Designing a minibinder against a HEPN domain-containing protein

The target is a HEPN domain-containing protein from the TACK group of archaea. Its sequence, which may be one domain of a longer protein, is:

Target: MSGERVNVLKRRSEDFLKLAKELIDRKMLDIASFSVHQACQLRIKASLLRLTGSIPRTHGIRELMGLLANSLEEEGFKQLAEDVRDFVKRYRDTLIDVEYSYTESRYGLASLPQSTVNRMVGVAEELFKFLEGAEKYVLG

The binder is a 77-residue minibinder made of four helices. It begins as:

Starting design: SKKLEKKVLKKLKKAMKKWKKKNPDDDDDLDFLDDLFEDEDFFDEDFSESERIKAREIILQLQLEGGNDYLLSVLSQ

In silico complex, binder last:
Amino acid sequence: MSGERVNVLKRRSEDFLKLAKELIDRKMLDIASFSVHQACQLRIKASLLRLTGSIPRTHGIRELMGLLANSLEEEGFKQLAEDVRDFVKRYRDTLIDVEYSYTESRYGLASLPQSTVNRMVGVAEELFKFLEGAEKYVLG
Amino acid sequence: SKKLEKKVLKKLKKAMKKWKKKNPDDDDDLDFLDDLFEDEDFFDEDFSESERIKAREIILQLQLEGGNDYLLSVLSQ
């Protein structure tokens, strides 16, 4: 049950990341940034579902990563938990931009530069690679 | 296509009515959107792979253009 749901969330997160890249090519930067947030949120929730059996009712990217780090530490993966926290520190400003796009840009008034949205996609790609590696390490 | 858009709107309206019944005191349409994309059955039953990506675009565009309150208002009609 949870394995199927985890894979569904991962697939949906990949679809949102693919959509974000397509929207950037079409110069639809506001909706692209919103799509990046959806990708990151669902991908982290997939990892949390796998580790804890539930999905938290929050959508802050840094908060979700913090919950993931705490869960990894509780499971005995202290170094990996620190790696999660280090990821957040390294990409803090871009993750704030991703969170902003979800909560503040919905009315079309805040326009992000294309360079910022490109960085958001880059960080999301790094997040997906990081989480995939973390899951493989934990499971096996 | 306009046919896909109508299908998406129909499913969103149904999902929102169900969600509001379960969450009568929740005024945050971001909670609806989060629950919608976490629901396994919404996108797997009636959409092909190519339709799913376009359907997500339609939903995000509606949210972005109309805002949270507007989305819930439009879909509740």
């Amino acid at each position: 049950m949870s394995g199927e749901r985890v894979n569904v969330l991962k697939r949906r997160s990949e679809d949102f990341l693919k959509l974000a890249k397509e929207l950037i090519d079409r110069k639809m930067l506001d909706i692209a940034s919103f799509s990046v947030h959806q990708a990151c949120q669902l991908r982290i929730k997939a990892s949390l579902l796998r580790l804890t059996g539930s999905i938290p009712r929050t959508h802050g990217i840094r908060e979700l990563m913090g919950l993931l780090a705490n869960s990894l530490e509780e499971e005995g993966f202290k170094q990996l938990a620190e790696d999660v926290r280090d990821f957040v520190k390294r990409y803090r400003d871009t993750l704030i931009d991703v969170e902003y796009s979800y909560t503040e840009s919905r009315y079309g008034l805040a326009s992000l530069p294309q360079s910022t949205v490109n960085r958001m996609v880059g960080v999301a790609e790094e997040l997906f690679k990081f989480l995939e590696g973390a899951e493989k390490y934990v499971l096996g | 296509s306009k046919k896909l858009e109508k299908k998406v709107l129909k499913k969103l309206k149904k999902a929102m009515k169900k969600w509001k019944k379960k969450n009568p005191d929740d005024d945050d349409d971001l909670d609806f959107l989060d629950d919608l994309f976490e629901d396994e059955d919404f996108f797997d039953e009636d959409f092909s792979e190519s339709e799913r990506i376009k359907a997500r675009e339609i939903i995000l565009q509606l949210q972005l253009e109309g805002g949270n309150d507007y989305l819930l208002s439009v879909l509740s009609q």

Every structure below is a model, and every gain, loss or lack of change in binding is a computed estimate, not a measurement.

In the starting model, helices 2 and 3 of the binder carry most of the interface. Helix 2 and the loop after it are rich in acids, and they face basic target residues: binder Asp31 and Asp35 form salt bridges with target Arg57, and binder Glu38 forms one with target Lys45. Between these charges, binder Phe37 packs against target Phe16, Gln38 and Leu42. Helix 3 brings a greasier face, where binder Leu60 sits among target Phe16, Ile31, Phe34 and Ser35, and binder Leu64 reaches target Asp30, Ile31, Ser105 and Arg106. Binder Glu57, also on helix 3, packs on target Leu19 and Leu23 and pairs with target Arg26.

Each variant below adds one mutation to the current lead, which is the best design up to that point.

1. The first variant changes Glu65 to Leu, near the end of binder helix 3. The glutamate makes only slight contact with target Arg106. Does a greasy side chain serve better here? Result: the mutation is computed to be unfavorable, and the starting design remains the current lead. Leu65 finds no lasting partner on the target, and nearby contacts thin out, including that of binder Leu64 with target Arg106. A likely reason is that the leucine gives up a negative charge near an arginine and gains no greasy contact in return.

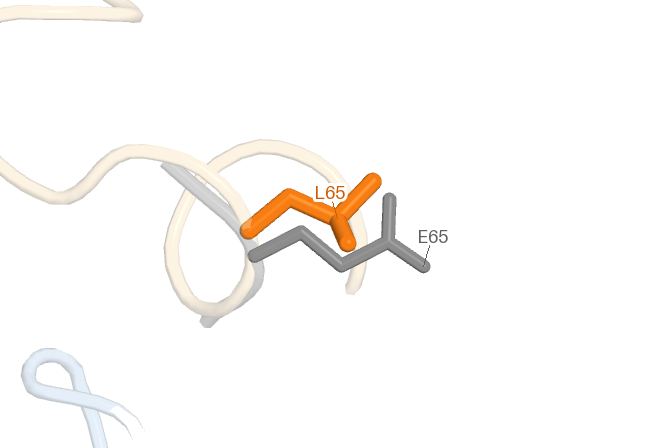
Close-up of Glu65 to Leu, with the old side chain in gray and the new one in orange; no target residue is close enough to be drawn. Only one of the repeated predictions is pictured each time, with dashes for its possible hydrogen bonds; a bond that most other predictions lack is treated as absent in the text.

2. Asp29 stands at the start of binder helix 2, where it just grazes target Arg106. The next variant is Asp29 to Gln, which keeps a polar side chain but removes the charge. How much does that charge matter? Result: this variant is predicted to diminish binding, so the lead is unchanged. The model does not place the complex reliably enough to read new contacts. Losing an acid beside an arginine may contribute, but the structure cannot confirm it.

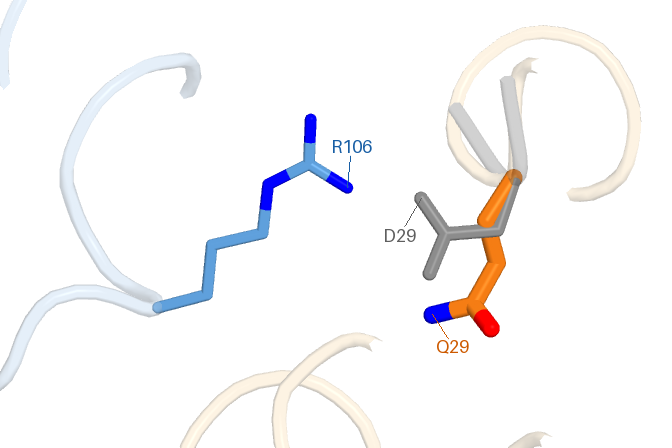
Close-up of Asp29 to Gln, with target Arg106 drawn.

3. Glu57, in the middle of binder helix 3, does two jobs: it packs on target Leu19 and Leu23, and it forms a salt bridge with target Arg26. Glu57 to Phe offers a large aromatic ring in its place. Can the ring make up for the charge? Result: binding is predicted to diminish strongly, and the mutation is not carried forward. No trustworthy arrangement of the new side chain emerges. The simplest inference is that phenylalanine leaves target Arg26 without its acidic partner.

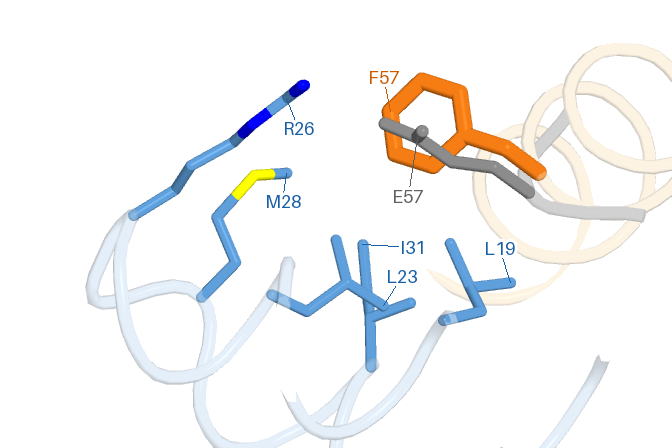
Close-up of Glu57 to Phe, with target Leu19, Leu23, Arg26, Met28 and Ile31 drawn.

4. The same glutamate, with the same leucine contacts and the same salt bridge, now becomes isoleucine: Glu57 to Ile. This side chain is greasy but smaller than phenylalanine. Is size the issue, or something else? Result: the change is computed to be unfavorable, though by less than the phenylalanine, and the lead stays put. Again the predicted complex is too uncertain to list contacts. Like phenylalanine, isoleucine cannot pair with target Arg26, which probably counts against it.

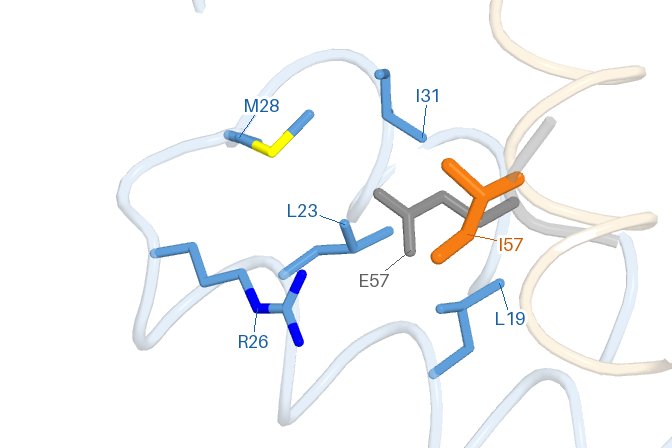
Close-up of Glu57 to Ile, with target Leu19, Leu23, Arg26, Met28 and Ile31 drawn.

5. Lys13 lies on binder helix 1 and has no lasting contact with the target. Lys13 to Val swaps a long, charged side chain for a short, greasy one. Can a residue away from the interface make a difference? Result: the mutation is predicted to boost binding, and this variant becomes the current lead. Val13 does not touch the target either. The only contact gained is elsewhere, between binder Arg52 and target Arg11, and it does not explain the improvement.

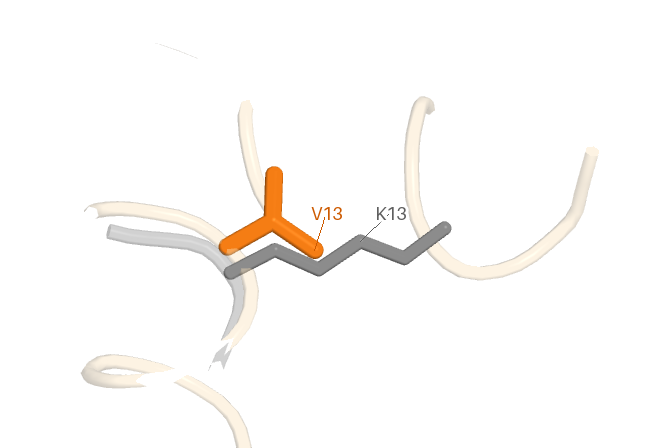
Close-up of Lys13 to Val; no target residue is close enough to be drawn.

6. Leu64, late in binder helix 3, packs on target Ile31, Phe34, Ser105 and Arg106. Leu64 to Ala trims it to a single methyl group. How much of that bulk is needed? Result: a large loss of predicted binding follows, and the lead keeps its leucine. Ala64 only brushes target Ile31 and Tyr107, and on helix 2 the contacts of binder Leu30 with target His59 and of binder Asp31 with target Arg57 disappear. Alanine is probably too small to fill the space that leucine occupies.

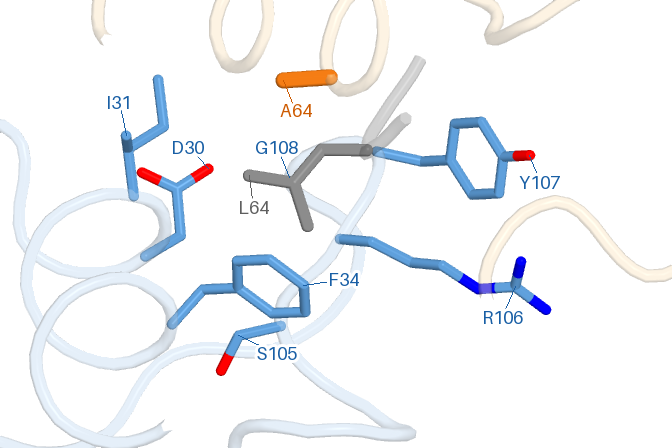
Close-up of Leu64 to Ala, with target Asp30, Ile31, Phe34, Ser105, Arg106, Tyr107 and Gly108 drawn.

7. Glu57 is changed once more, this time to leucine, which is close to glutamate in length but uncharged. The glutamate still packs on target Leu19 and Leu23 and still pairs with target Arg26. If the packing survives, is that enough? Result: it is computed to be strongly unfavorable, and Glu57 stays. Leu57 does keep both leucine contacts, so what it lacks at this position is the salt bridge. That points to the charge opposite target Arg26 as the likely loss, though some helix 2 contacts fade as well.

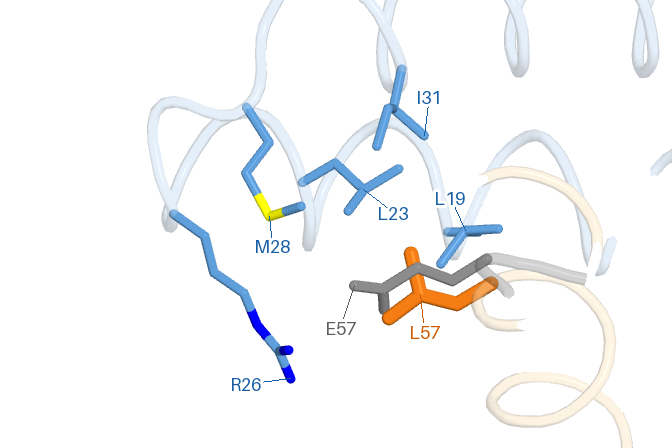
Close-up of Glu57 to Leu, with target Leu19, Leu23, Arg26, Met28 and Ile31 drawn.

8. Leu30, on binder helix 2, packs on target His59, Tyr102, Thr103 and Arg106. Leu30 to Phe puts an aromatic ring among them. Does the wider side chain find more to hold? Result: predicted binding is essentially unchanged, so the variant is not adopted. Phe30 keeps target His59, Tyr102 and Thr103 but loses Arg106. Both residues are large and greasy, which fits the neutral result.

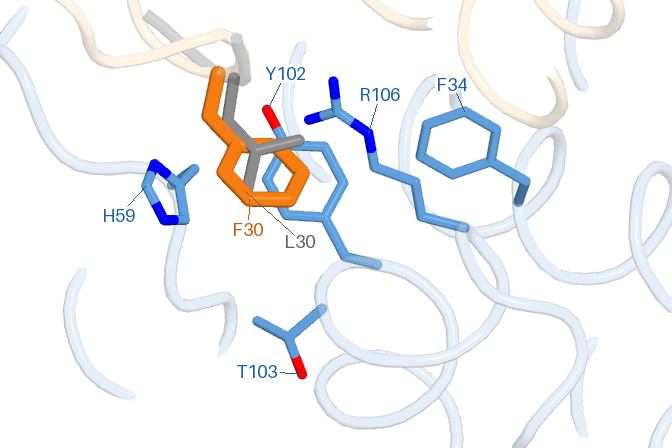
Close-up of Leu30 to Phe, with target Phe34, His59, Tyr102, Thr103 and Arg106 drawn.

9. Arg52, at the start of binder helix 3, has mixed surroundings: it forms a salt bridge with target Asp15 while lying against target Arg11, a like charge. Arg52 to Lys keeps the positive charge on a different side chain. Is the charge all that counts? Result: the variant is predicted to diminish binding, and the arginine is retained. Lys52 holds no lasting target contact, and binder Ile53 also loses target Asp15. The salt bridge lost with the arginine is a plausible cause.

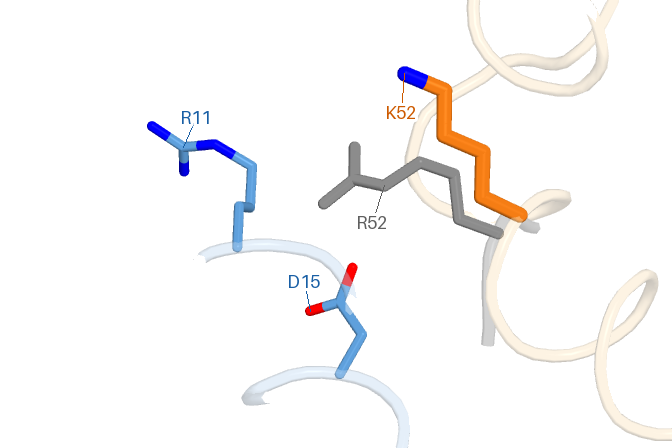
Close-up of Arg52 to Lys, with target Arg11 and Asp15 drawn.

10. Arg56, one turn further along binder helix 3, packs on target Arg12, Asp15 and Phe16. It pairs with target Asp15 but also crowds two like charges, target Arg11 and Arg12. Arg56 to Met removes the charge, and with it both the attraction and the repulsion. Which weighs more? Result: the mutation is computed to be favorable, and the methionine joins the current lead. Met56 still packs on target Arg12, Asp15 and Phe16, even though salt bridges elsewhere, from binder Asp31 and Asp44, are lost. Relief from the like charges probably outweighs the lost pairing.

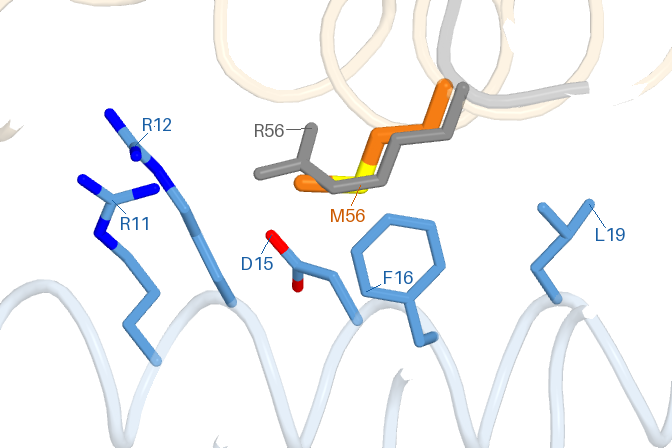
Close-up of Arg56 to Met, with target Arg11, Arg12, Asp15, Phe16 and Leu19 drawn.

11. Leu60, in the middle of binder helix 3, sits among target Phe16, Ile31, Phe34 and Ser35. Leu60 to Arg places a long, charged side chain there. Can it find a role? Result: predicted binding falls sharply, and the lead keeps Leu60. Arg60 still packs on target Ile31 and Phe34 but loses Phe16 and Ser35, and it gains no acidic partner. A positive charge is likely a poor match for such greasy surroundings.

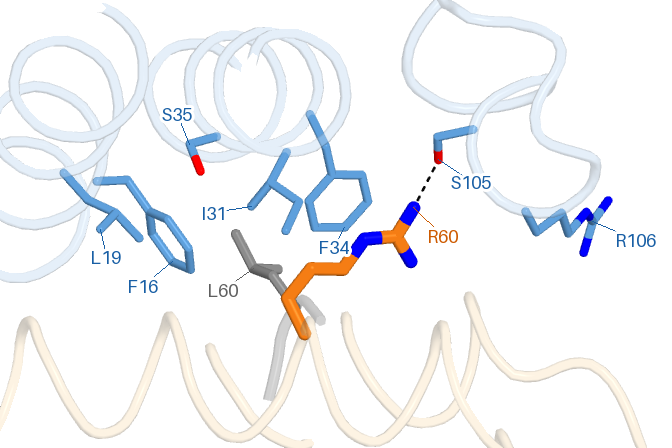
Close-up of Leu60 to Arg, with target Phe16, Leu19, Ile31, Phe34, Ser35, Ser105 and Arg106 drawn.

12. Asp69, on binder helix 4, has no lasting contact with the target. Asp69 to Lys reverses its charge and lengthens the side chain. Does the extra reach matter? Result: this variant is predicted to boost binding, and it becomes the current lead. Lys69 now packs on target Tyr107 and hydrogen-bonds with it. The new contact, made possible by a longer side chain, is a reasonable explanation.

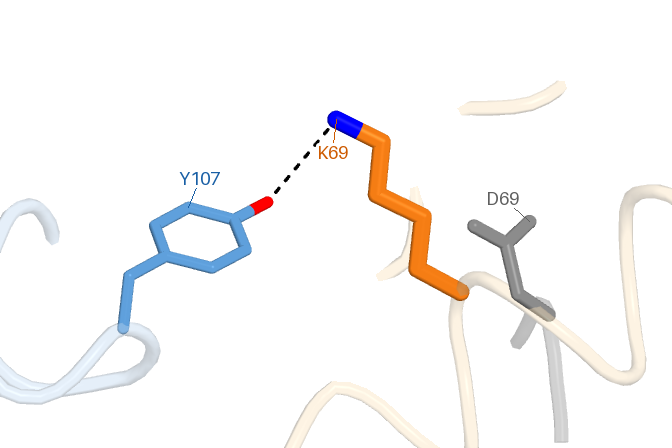
Close-up of Asp69 to Lys, with target Tyr107 drawn.

13. Glu38, near the end of binder helix 2, forms a salt bridge with target Lys45 and packs on target Ile55. Glu38 to Met offers a greasy side chain instead. Is packing worth more than pairing here? Result: the change is computed to be unfavorable, and Glu38 remains. Met38 keeps target Ile55 and adds Leu9, yet target Lys45 loses its partner. The missing salt bridge probably costs more than the added packing returns.

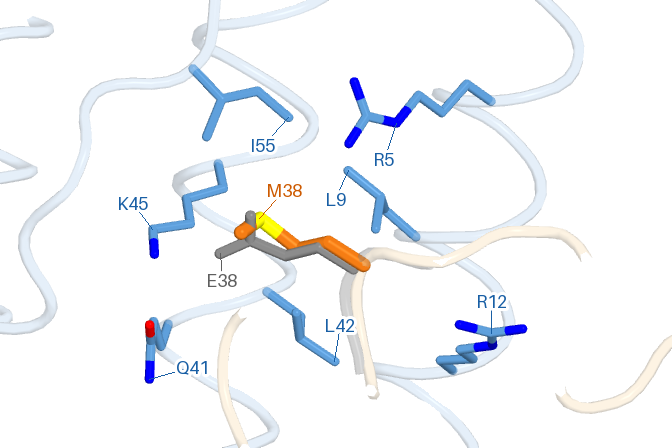
Close-up of Glu38 to Met, with target Arg5, Leu9, Arg12, Gln41, Leu42, Lys45 and Ile55 drawn.

14. Asp29 to Gln returns, now in a lead that carries Val13, Met56 and Lys69. In this setting Asp29 forms a full salt bridge with target Arg106. Does the new background alter the answer? Result: predicted binding is about the same, so the lead does not change. Gln29 hydrogen-bonds to the backbone of target Ser105, while neighboring binder Asp28 takes up a salt bridge with target Arg106. That substitution by a neighbor may be why the lost charge costs so little.

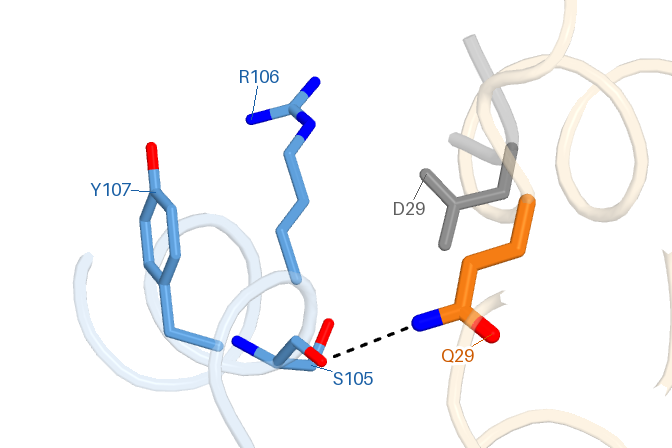
Close-up of Asp29 to Gln, with target Ser105, Arg106 and Tyr107 drawn.

15. Glu57 to Phe also returns in the newer lead, where the glutamate has the same leucine contacts and the same salt bridge with target Arg26. Does the ring fare differently this time? Result: it is again predicted to diminish binding by a large margin, and the glutamate stays. Phe57 packs on target Ile31, the binder shifts on the target, and several helix 2 contacts are lost. As before, the ring cannot replace the charge facing target Arg26, which is the likeliest weakness.

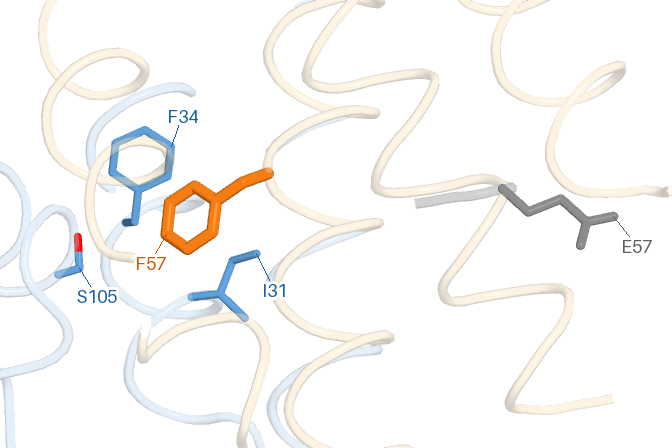
Close-up of Glu57 to Phe, with the old binder laid onto the new pose and target Ile31, Phe34 and Ser105 drawn.

16. Gln63, on binder helix 3, packs on target Phe34. Gln63 to Met trades a polar side chain for a greasy one of similar length. With an aromatic residue next door, does that help? Result: the variant is computed to be strongly unfavorable, and it is set aside. Met63 packs on target Phe16 and Leu19 instead, and the whole binder moves, costing binder Leu60 its contact with target Ser35. The contacts do not show why the shift is so costly.

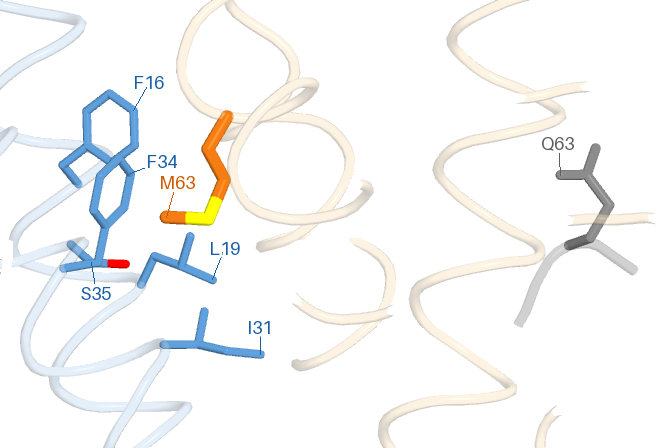
Close-up of Gln63 to Met, with the old binder laid onto the new pose and target Phe16, Leu19, Ile31, Phe34 and Ser35 drawn.

The best design is therefore the lead from variant 12, which carries Lys13 to Val, Arg56 to Met and Asp69 to Lys. Together, these three mutations are predicted to give a large improvement over the starting design.

Final design: SKKLEKKVLKKLVKAMKKWKKKNPDDDDDLDFLDDLFEDEDFFDEDFSESERIKAMEIILQLQLEGGNKYLLSVLSQ

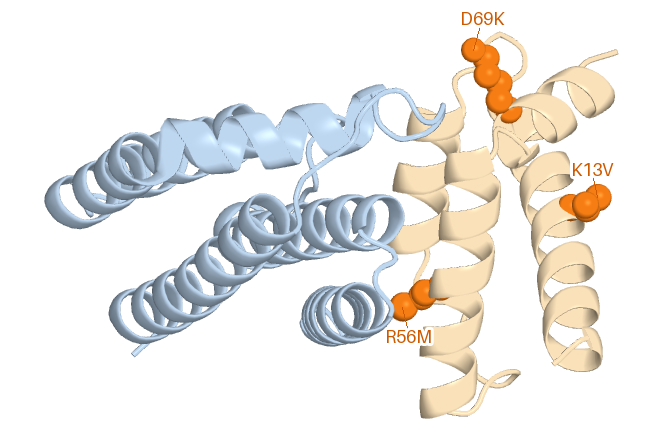
The whole final complex, with the target in pale blue, the binder in pale orange, and the side chains that differ from the start shown as orange spheres.

What does this target want from a binder? The predictions favor a greasy core edged with well-placed charges. On helix 3, positions 60 and 64 call for leucine, since a charge at the first and a small side chain at the second are both costly. Position 57 needs an acid to face target Arg26: phenylalanine, isoleucine and leucine all fall short. Position 38 likewise favors glutamate, opposite target Lys45. Position 30 accepts either leucine or phenylalanine.

Positive charges need more care, because target Arg11 and Arg12 lie close by. Position 56 does better with uncharged methionine, yet position 52 prefers arginine to lysine. On helix 4, a lysine at position 69 can reach target Tyr107. Position 29 is less settled, as glutamine looks harmful in one background and neutral in another. The benefit of valine at position 13 has no visible cause at the interface, so it is a weak basis for a general rule. The main thing to avoid is adding greasy side chains by reflex: at positions 38, 57, 63 and 65, they are all predicted to weaken binding.